Target, a cytidyltransferase-like domain-containing protein from the Patescibacteria group: MKKTGMVFGVFDCLHEGHKYFLAEAAKQCDELFVVVATDEVVEELKGHYPERTYENRVGALKVFNARFQVLPGDEIVGSWEVFEKVRPDIVFLGYDQEAIAEELRQRKMPFLFLDAHHPERYKSSLMHLE

Starting design, an 83-residue minibinder: MSKVISREEILEVARELAEVGDLDQADNFLIAAAAVVEVDTPEGRERMRRILERFLEIVSRSGDGEPNRRLAERIESLIRRLD

Here is the predicted structure of the unmutated complex.
């Protein structure tokens, strides 16, 4: 039986932390759905249309791993419509996404925190934010 | 003044998070907060308080410049409204 995972992010410019996180998530499931914030959400947050569009961000993700199943995030953030569409077996969260974990607990959705981009340093100093 | 934090107020926090951090933190806040925005129950207010307290901690640790202090003050003000 295929295990379906899900991750969330803007993925505006794939840096080594993103790549490490995505690679670790991909190792722990058979299909990884990567939910990417829409240009409309980015515009709302930045006050201007993004230079790296949704299509650009998806393209970079697929160059990194062509097997990713990339989806746009919900038009209404917090509606959780993507959750009903995918119905993942597990959600993978970065340590900077702990606030999302509470909603997953309320929904009885299995989730796992994955290590940060510098695993040796962050594992030994989990409360260290720079 | 209403004890319920509006969606517009949540968006203002998210935009300031985007200014002082990166878009991922702003998106994370918006995702977490939107689930309980405008919920006027003791449980909903407590869930919102925990989210705001988490991000206040993140903002306070990430820097002490003027934008960080301004954002921390906004978050603290919202927390006080939930008391």
């Amino acid at each position: 039986m295929k295990k379906t995972g899900m991750v969330f992010g803007v993925f505006d410019c794939l840096h080594e932390g993103h790549k490490y996180f995505l690679a670790e998530a991909a190792k722990q499931c058979d299909e990884l759905f990567v939910v990417v914030a829409t240009d409309e959400v980015v515009e709302e947050l930045k006050g201007h249309y993004p230079e790296r569009t949704y299509e650009n961000r998806v393209g970079a993700l697929k160059v990194f791993n062509a097997r990713f199943q990339v989806l746009p995030g919900d038009e209404i953030v917090g509606s959780w419509e993507v959750f009903e569409k995918v119905r993942p077996d597990i959600v993978f969260l970065g340590y900077d996404q702990e606030a999302i974990a509470e909603e997953l607990r309320q929904r009885k959705m299995p989730f796992l925190f994955l290590d940060a981009h510098h695993p040796e340093r962050y594992k030994s100093s989990l409360m260290h934010l720079e | 003044m209403s004890k319920v934090i509006s969606r517009e107020e949540i968006l203002e926090v998210a935009r300031e998070l985007a200014e002082v951090g990166d878009l991922d933190q702003a998106d994370n806040f918006l995702i977490a907060a939107a689930a309980v925005v405008e919920v006027d129950t003791p449980e909903g207010r407590e869930r919102m308080r925990r989210i705001l307290e988490r991000f206040l901690e993140i903002v306070s640790r990430s820097g002490d410049g003027e934008p960080n202090r301004r954002l921390a003050e906004r978050i603290e003000s919202l927390i006080r409204r939930l008391d």

The site combines nonpolar target residues, including Val10, Leu45, Val77, Trp80 and Ile100, with an acidic helical face carrying Glu98, Glu102 and Glu103. Helix 2 of the binder supplies most of the interface, while helix 1 lies by target Glu44 and Leu45 and helix 3 meets the acidic face.

All structures and binding outcomes here are predictions, with no experimental measurement behind them. Mutations are always in the binder. Each variant is compared with the parent sequence, meaning the best design so far, and its mutations are carried forward only if it is predicted to improve on that parent.

## Variant 1: Ala34Phe

Binder Ala34, in helix 2, rests against target Val77. According to the structural model, Ala34Phe greatly decreases binding to the target. The complex cannot be modelled reliably, so the new contacts are unknown. A rigid aromatic ring may be too large for the space beside Val77.

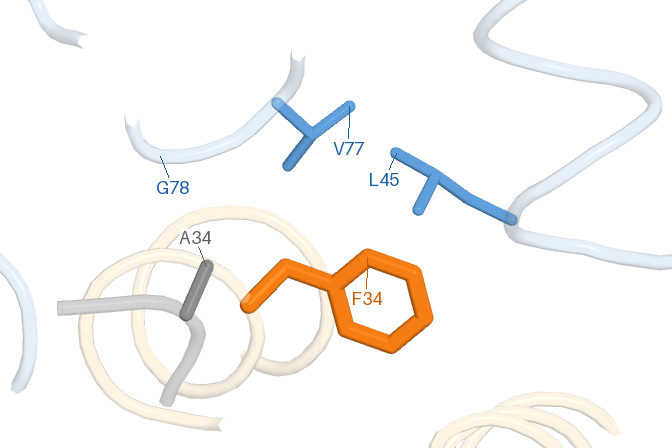
Ala34Phe near target Leu45, Val77 and Gly78, with the old side chain in gray, the new one in orange and target residues in blue. These views use one predicted model apiece and draw its polar contacts as dashes; the description keeps to bonds found in a majority of the models.

## Variant 2: Arg15Gln

Arg15, in helix 1, lies against target Glu44 and Leu45 and forms a salt bridge with Glu44. In the Arg15Gln variant, predicted recognition of the target is far poorer, and no dependable binding geometry emerges. Glutamine is shorter and neutral, and may be unable to cover these residues as arginine does.

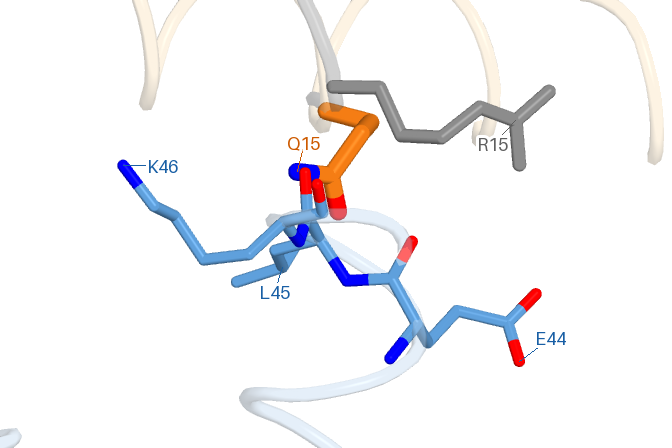
Arg15Gln overlaid on the parent pose, with target Glu44, Leu45 and Lys46.

## Variant 3: Asn28His

Asn28, in helix 2, hydrogen-bonds to target Gln97 and the Asp96 backbone, and touches Gln97 and Ile100. With Asn28His in place, the binder is predicted to fall far short of the parent sequence. Its placement on the target becomes uncertain. With the surrounding binder residues as they are, the bulkier ring may not reproduce asparagine's hydrogen bonds.

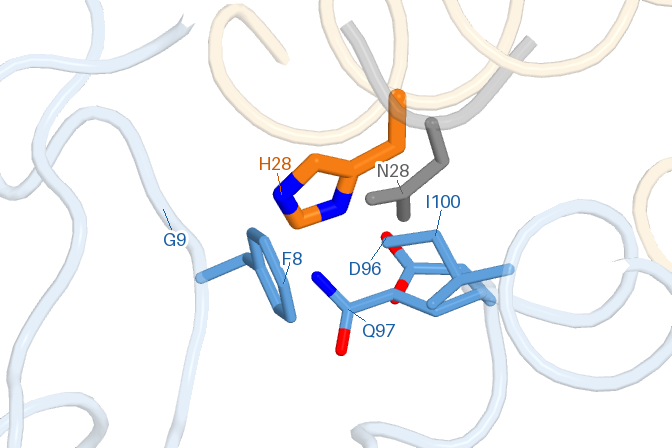
Asn28His with target Phe8, Gly9, Asp96, Gln97 and Ile100.

## Variant 4: Arg47Tyr

Arg47, in helix 3, forms a salt bridge with target Glu103 and contacts Gln106. In our computational screen, Arg47Tyr is predicted to weaken binding sharply, leaving no trustworthy model of the interface. Tyrosine can donate a hydrogen bond but lacks the positive charge that probably suits this acidic face.

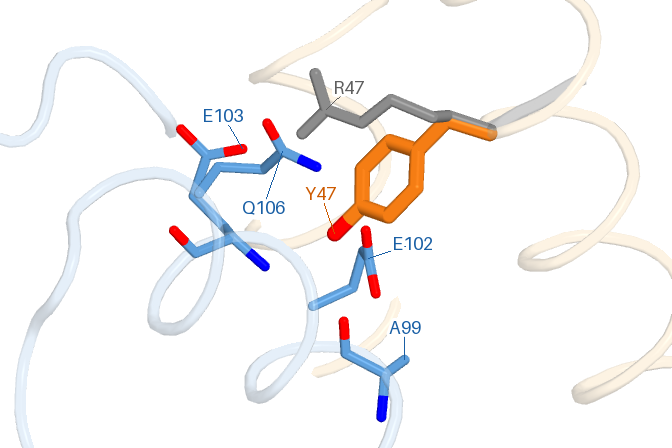
Arg47Tyr overlaid on the parent pose, with target Ala99, Glu102, Glu103 and Gln106.

## Variant 5: Arg47His

Histidine now replaces the arginine that pairs with target Glu103 and lies against Gln106. Relative to the parent sequence, the computed binding of Arg47His is much worse, and the binder's position is unresolved. Histidine is short and mostly uncharged at neutral pH, so it is unlikely to sustain the salt bridge.

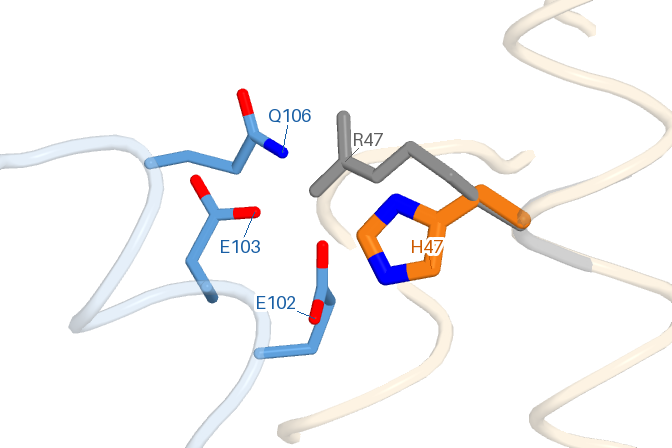
Arg47His overlaid on the parent pose, with target Glu102, Glu103 and Gln106.

## Variant 6: Leu23Arg and Phe55Tyr

Leu23, in helix 2, nestles among target Val10, Asp12, Leu45 and Lys46, while Phe55, in helix 3, touches Ala99. The expected effect of Leu23Arg with Phe55Tyr is to weaken binding severely. No reliable complex results. Arginine brings charge to a partly nonpolar patch beside Lys46, and tyrosine adds a hydroxyl near Ala99; either could be responsible.

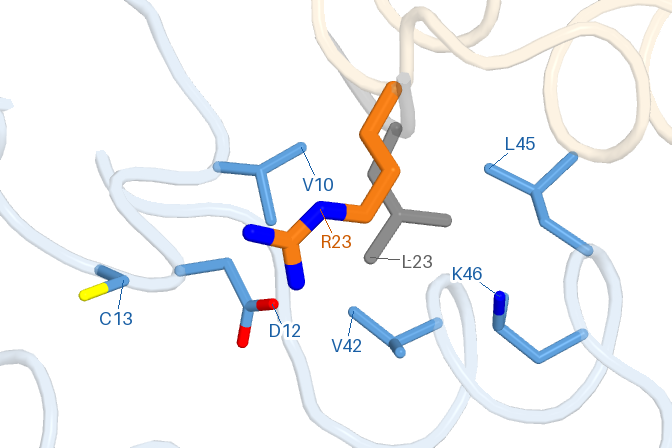
Leu23Arg overlaid on the parent pose, with target Val10, Asp12, Leu45 and Lys46.

## Variant 7: Asn28Ala

This mutation removes the amide that bonds to target Gln97 and the Asp96 backbone, beside Ile100. According to the structural model, Asn28Ala reduces binding substantially, and the docking arrangement is left in doubt. A methyl group makes no hydrogen bonds and fills less space, which suggests that this position needs a larger, polar side chain.

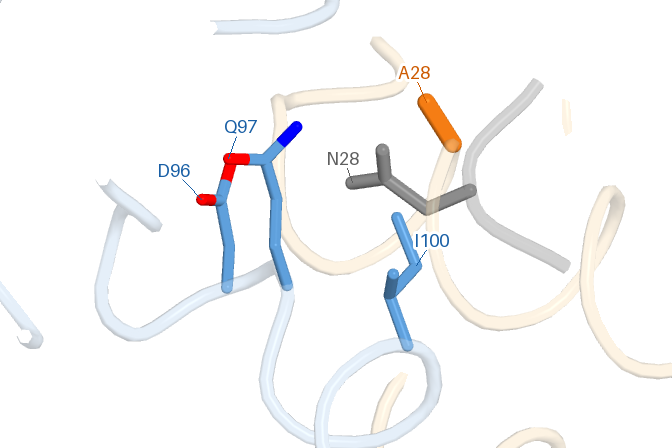
Asn28Ala overlaid on the parent pose, with target Asp96, Gln97 and Ile100.

## Variant 8: Arg15Lys

Lysine replaces the arginine that spans target Glu44 and Leu45 and pairs with the glutamate. In the Arg15Lys variant, modelled recognition of the target is much poorer, with no well-defined interface. Positive charge alone therefore seems insufficient. Arginine's reach and its flat guanidinium group may matter more.

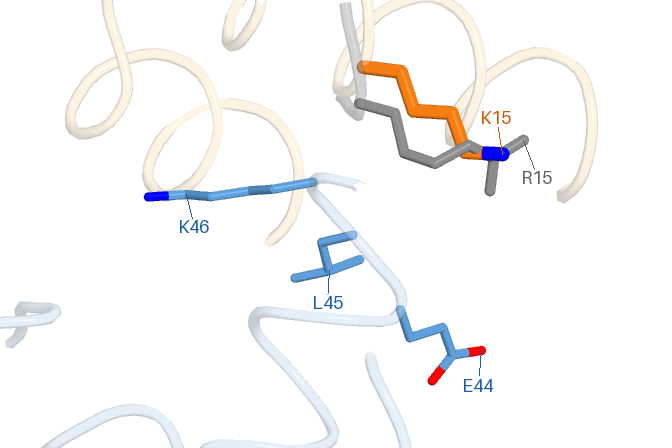
Arg15Lys with target Glu44, Leu45 and Lys46.

## Variant 9: Leu11Gln and Asp27Glu

Leu11, in helix 1, leans on target Glu44, and Asp27, in helix 2, on Val10. With Leu11Gln and Asp27Glu in place, the binder is predicted to underperform the parent sequence by a wide margin. Its contacts cannot be assigned with confidence. Glutamine gives up a hydrophobic contact and glutamate may push a charge further into nonpolar surroundings, but the effects cannot be separated.

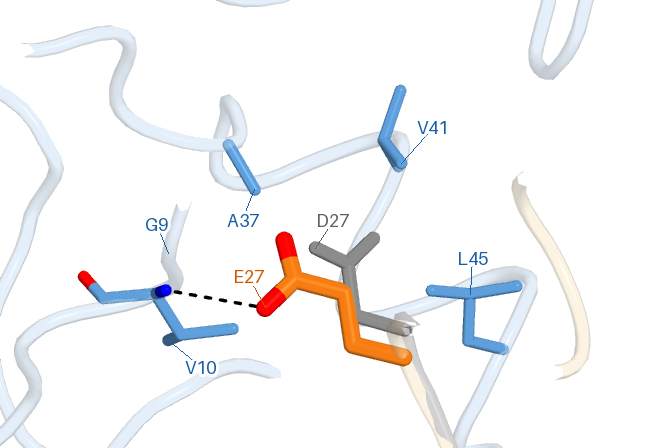
Asp27Glu with target Gly9, Val10, Ala37, Val41 and Leu45.

## Variant 10: Ala35Val

Ala35, in helix 2, sits against target Glu103. In our computational screen, Ala35Val is predicted to weaken binding greatly, and the binder finds no convincing position. Valine branches close to the backbone, so it may crowd a tight contact, and it favors helices less than alanine does.

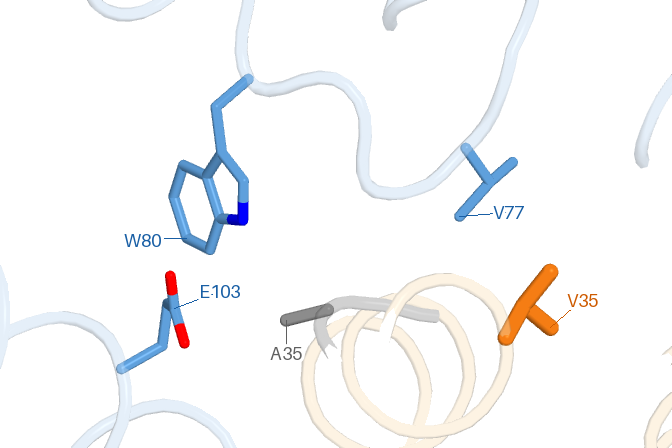
Ala35Val overlaid on the parent pose, with target Val77, Trp80 and Glu103.

## Variant 11: Leu11Val

Here the leucine touching target Glu44 is changed on its own. Compared with the parent sequence, Leu11Val is computed to bind far worse, and the modelled complex is unreliable. Valine remains hydrophobic but may be too short to reach Glu44, or may support helix 1 less well.

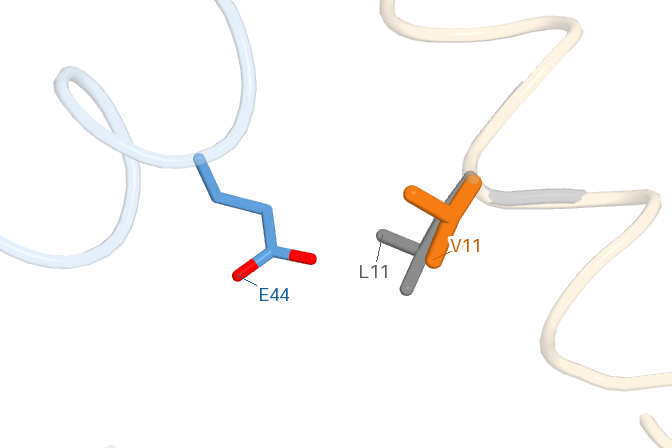
Leu11Val overlaid on the parent pose, with target Glu44.

## Variant 12: Asp27Phe and Asn28His

Asp27 touches target Val10, and its neighbor Asn28 bonds to Gln97 and the Asp96 backbone while contacting Ile100. The predicted effect of Asp27Phe with Asn28His is to strengthen binding, and this variant becomes the parent sequence.

Phe27 fills a nonpolar pocket formed by target Gly9, Val10, Ala37, Val41 and Val77. His28 keeps the Gln97 hydrogen bond and the Ile100 contact, and bonds to the backbone of Phe8 instead of Asp96. Elsewhere, binder Asp24 gains a hydrogen bond to the target Phe11 backbone. Binder Ile51 now meets target Ala99 as Phe55 leaves it, and binder Arg15 loses its salt bridge.

Asn28His alone is strongly unfavorable in variant 3, so Asp27Phe accounts for the difference between these two variants, probably by burying a ring where a carboxylate fits poorly. Whether histidine is preferable to asparagine beside Phe27 remains untested.

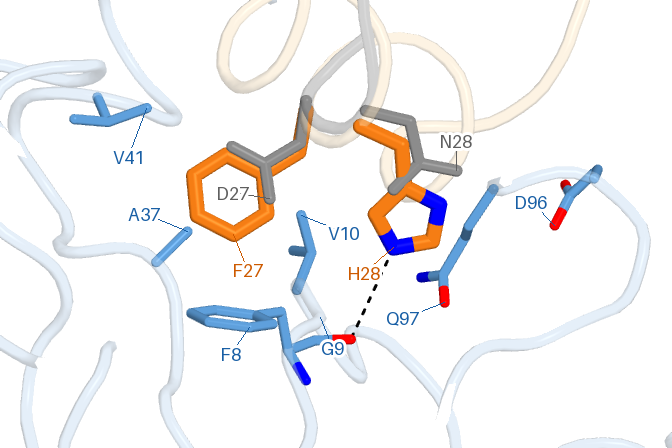
Asp27Phe and Asn28His with target Phe8, Gly9, Val10, Ala37, Val41, Asp96 and Gln97.

## Variant 13: Arg7Gln and Arg47Met

Arg7, in helix 1, hydrogen-bonds to the target Val77 backbone, and Arg47 pairs with Glu103. According to the structural model, Arg7Gln with Arg47Met decreases binding drastically, and no credible interface remains. Another uncharged residue at position 47 fits the pattern of variants 4 and 5, although shortening residue 7 may also contribute.

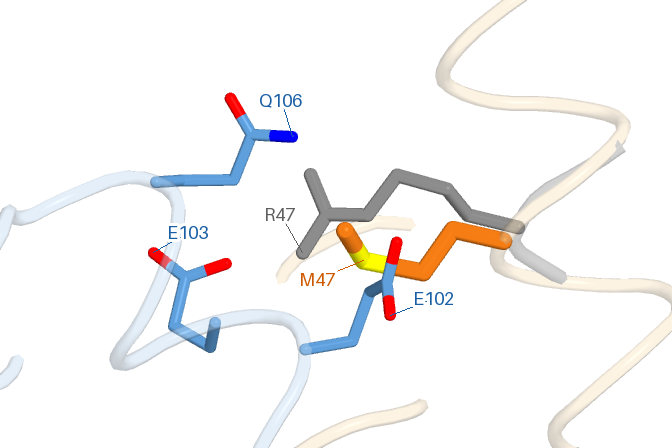
Arg47Met overlaid on the parent pose, with target Glu102, Glu103 and Gln106.

## Variant 14: Arg15Thr and Arg54Lys

In the current parent, Arg15 lies against target Leu45, and Arg54, in helix 3, forms a salt bridge with Glu98. In the variant carrying Arg15Thr and Arg54Lys, predicted recognition of the target is far poorer. The binding mode is undetermined. Threonine probably cannot reach Leu45, and lysine keeps the charge but alters its geometry; neither mutation can be blamed alone.

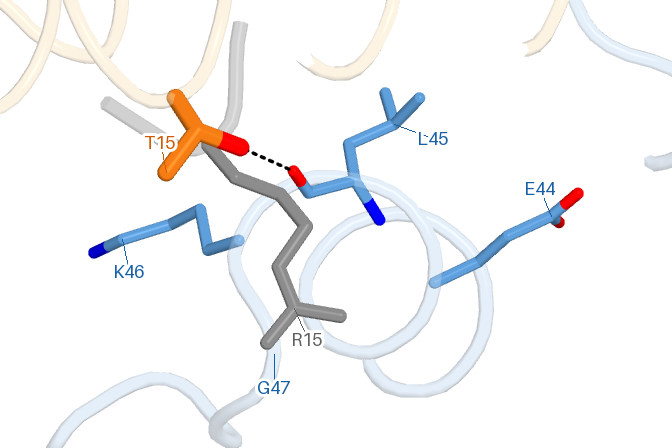
Arg15Thr with target Glu44, Leu45, Lys46 and Gly47.

## Variant 15: Asp24Asn

Asp24, in helix 2, hydrogen-bonds to target His18 and to the backbone of Val10 and Phe11. With Asp24Asn in place, the binder is predicted to underperform the parent sequence. Asn24 loses these bonds and only grazes Val10. Binder Leu23 and Ile51 lose contact with target Asp12 and Ala99, respectively, although binder His28 gains a bond to the Asp96 backbone. Both carboxylate oxygens can accept hydrogen bonds from backbone NH groups, so exchanging one for a donor likely breaks the arrangement.

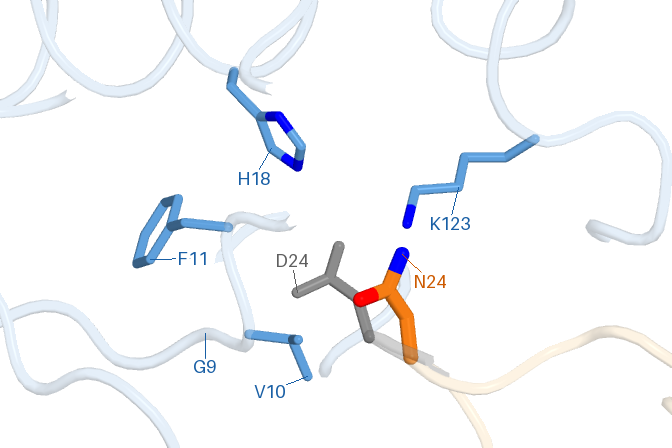
Asp24Asn with target Gly9, Val10, Phe11, His18 and Lys123.

## Variant 16: Asp24Lys

Lysine replaces the aspartate held by target His18 and the Val10 and Phe11 backbone. In our computational screen, Asp24Lys is predicted to weaken binding severely, and the binder can no longer be placed with any certainty. A long, positive hydrogen-bond donor is probably a poor match for a loop that accommodates a compact, negative acceptor.

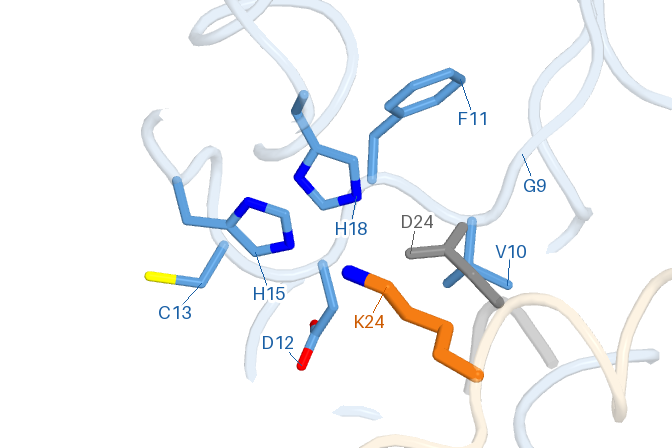
Asp24Lys overlaid on the parent pose, with target Val10, Phe11, Asp12, His15 and His18.

## Variant 17: Ile31Leu

Ile31, in helix 2, sits among target Phe8, Val77, Trp80 and Ile100. Set against the parent sequence, Ile31Leu is computed to bind better, and it is carried forward. Leu31 touches the same residues, and binder Ile51 loses its contact with target Ala99, so the contacts do not explain the gain. Leucine's different branching may fit the cluster more comfortably or stabilize the helix.

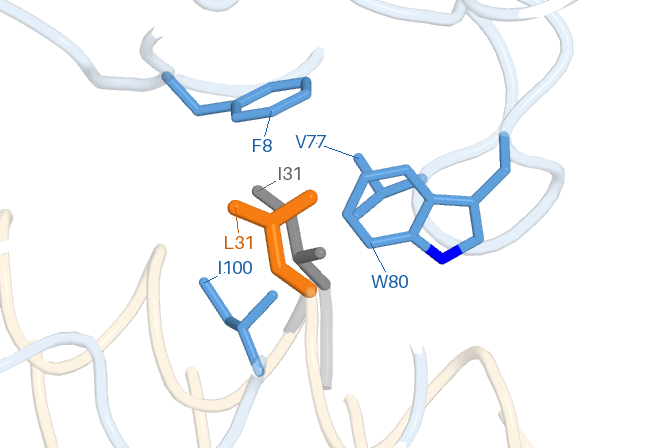
Ile31Leu with target Phe8, Val77, Trp80 and Ile100.

## Variant 18: Ala34Asn

In the current parent, Ala34 only brushes target Val77 and Gly78. Ala34Asn is expected to strengthen binding, and it joins the parent sequence. Asn34 hydrogen-bonds to the Val77 backbone, and the backbone of binder Leu31 gains a hydrogen bond to target Trp80. A small amide seems able to engage the exposed loop backbone without the bulk of the phenylalanine in variant 1.

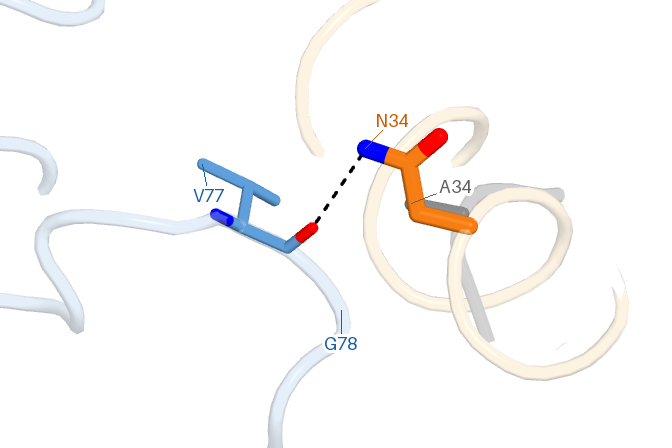
Ala34Asn with target Val77 and Gly78.

## Variant 19: Asp24His and Val36Tyr

Asp24 bonds to target His18 and the Val10 and Phe11 backbone, whereas Val36, also in helix 2, scarcely reaches Glu103. According to the structural model, Asp24His with Val36Tyr decreases binding to the target.

Tyr36 lies against Glu103 and hydrogen-bonds to it, but His24 makes none of the aspartate's bonds and touches target Glu130 instead. Binder Arg15 regains its salt bridge and His28 bonds to the target Asp96 backbone. Meanwhile binder Asn34 loses its bond to Val77, Leu31 leaves Phe8, and Leu23 leaves Asp12. Loss of the carboxylate is a plausible cause, given variants 15 and 16, but the effect of Val36Tyr alone is unknown.

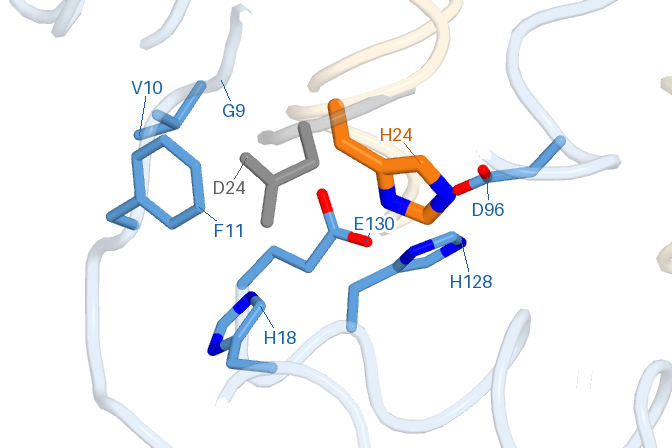
Asp24His with target Val10, Phe11, His18, His128 and Glu130.

## Final design and requirements of the site

The best design is variant 18, which carries Asp27Phe, Asn28His, Ile31Leu and Ala34Asn. It is predicted to bind far better than the starting design, with a confidently modelled interface.

Final sequence: MSKVISREEILEVARELAEVGDLDQAFHFLLAANAVVEVDTPEGRERMRRILERFLEIVSRSGDGEPNRRLAERIESLIRRLD

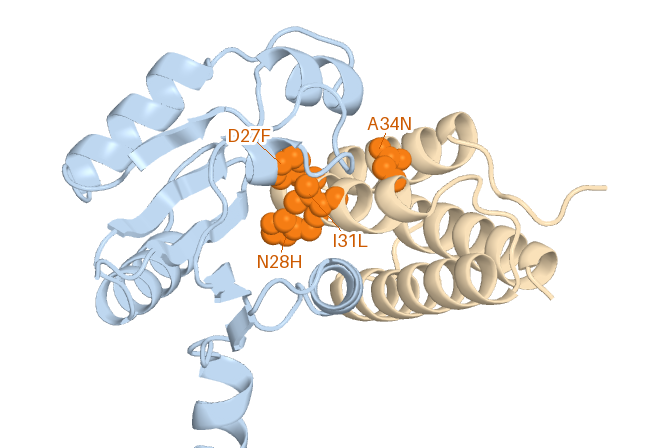
The whole final complex, with the target in pale blue, the binder in pale orange and side chains that differ from the start as orange spheres.

The predictions favor a hydrophobic center on binder helix 2. An aromatic ring at position 27 fills the pocket around target Val10, Val41 and Val77, leucine at 31 meets Phe8, Trp80 and Ile100, and leucine at 23 covers Val10 and Leu45. Around this center they favor precisely placed polar groups: aspartate at 24 for His18 and the Val10 and Phe11 backbone, asparagine at 34 for the Val77 backbone, and a hydrogen-bonding residue at 28 for Gln97. Histidine serves at 28 only alongside Phe27 in these variants.

On the flanking binder helices, the predictions favor keeping Leu11 and Arg15 against target Glu44 and Leu45, and Arg47 against Glu102 and Glu103. Binder Arg50 and Arg54 also pair with the acidic face, though neither is tested alone. The models argue against losing the carboxylate at 24 or the positive charge at 47, shortening the side chains at 11 or 15, and placing a large ring at 34 or a branched residue such as valine at 35.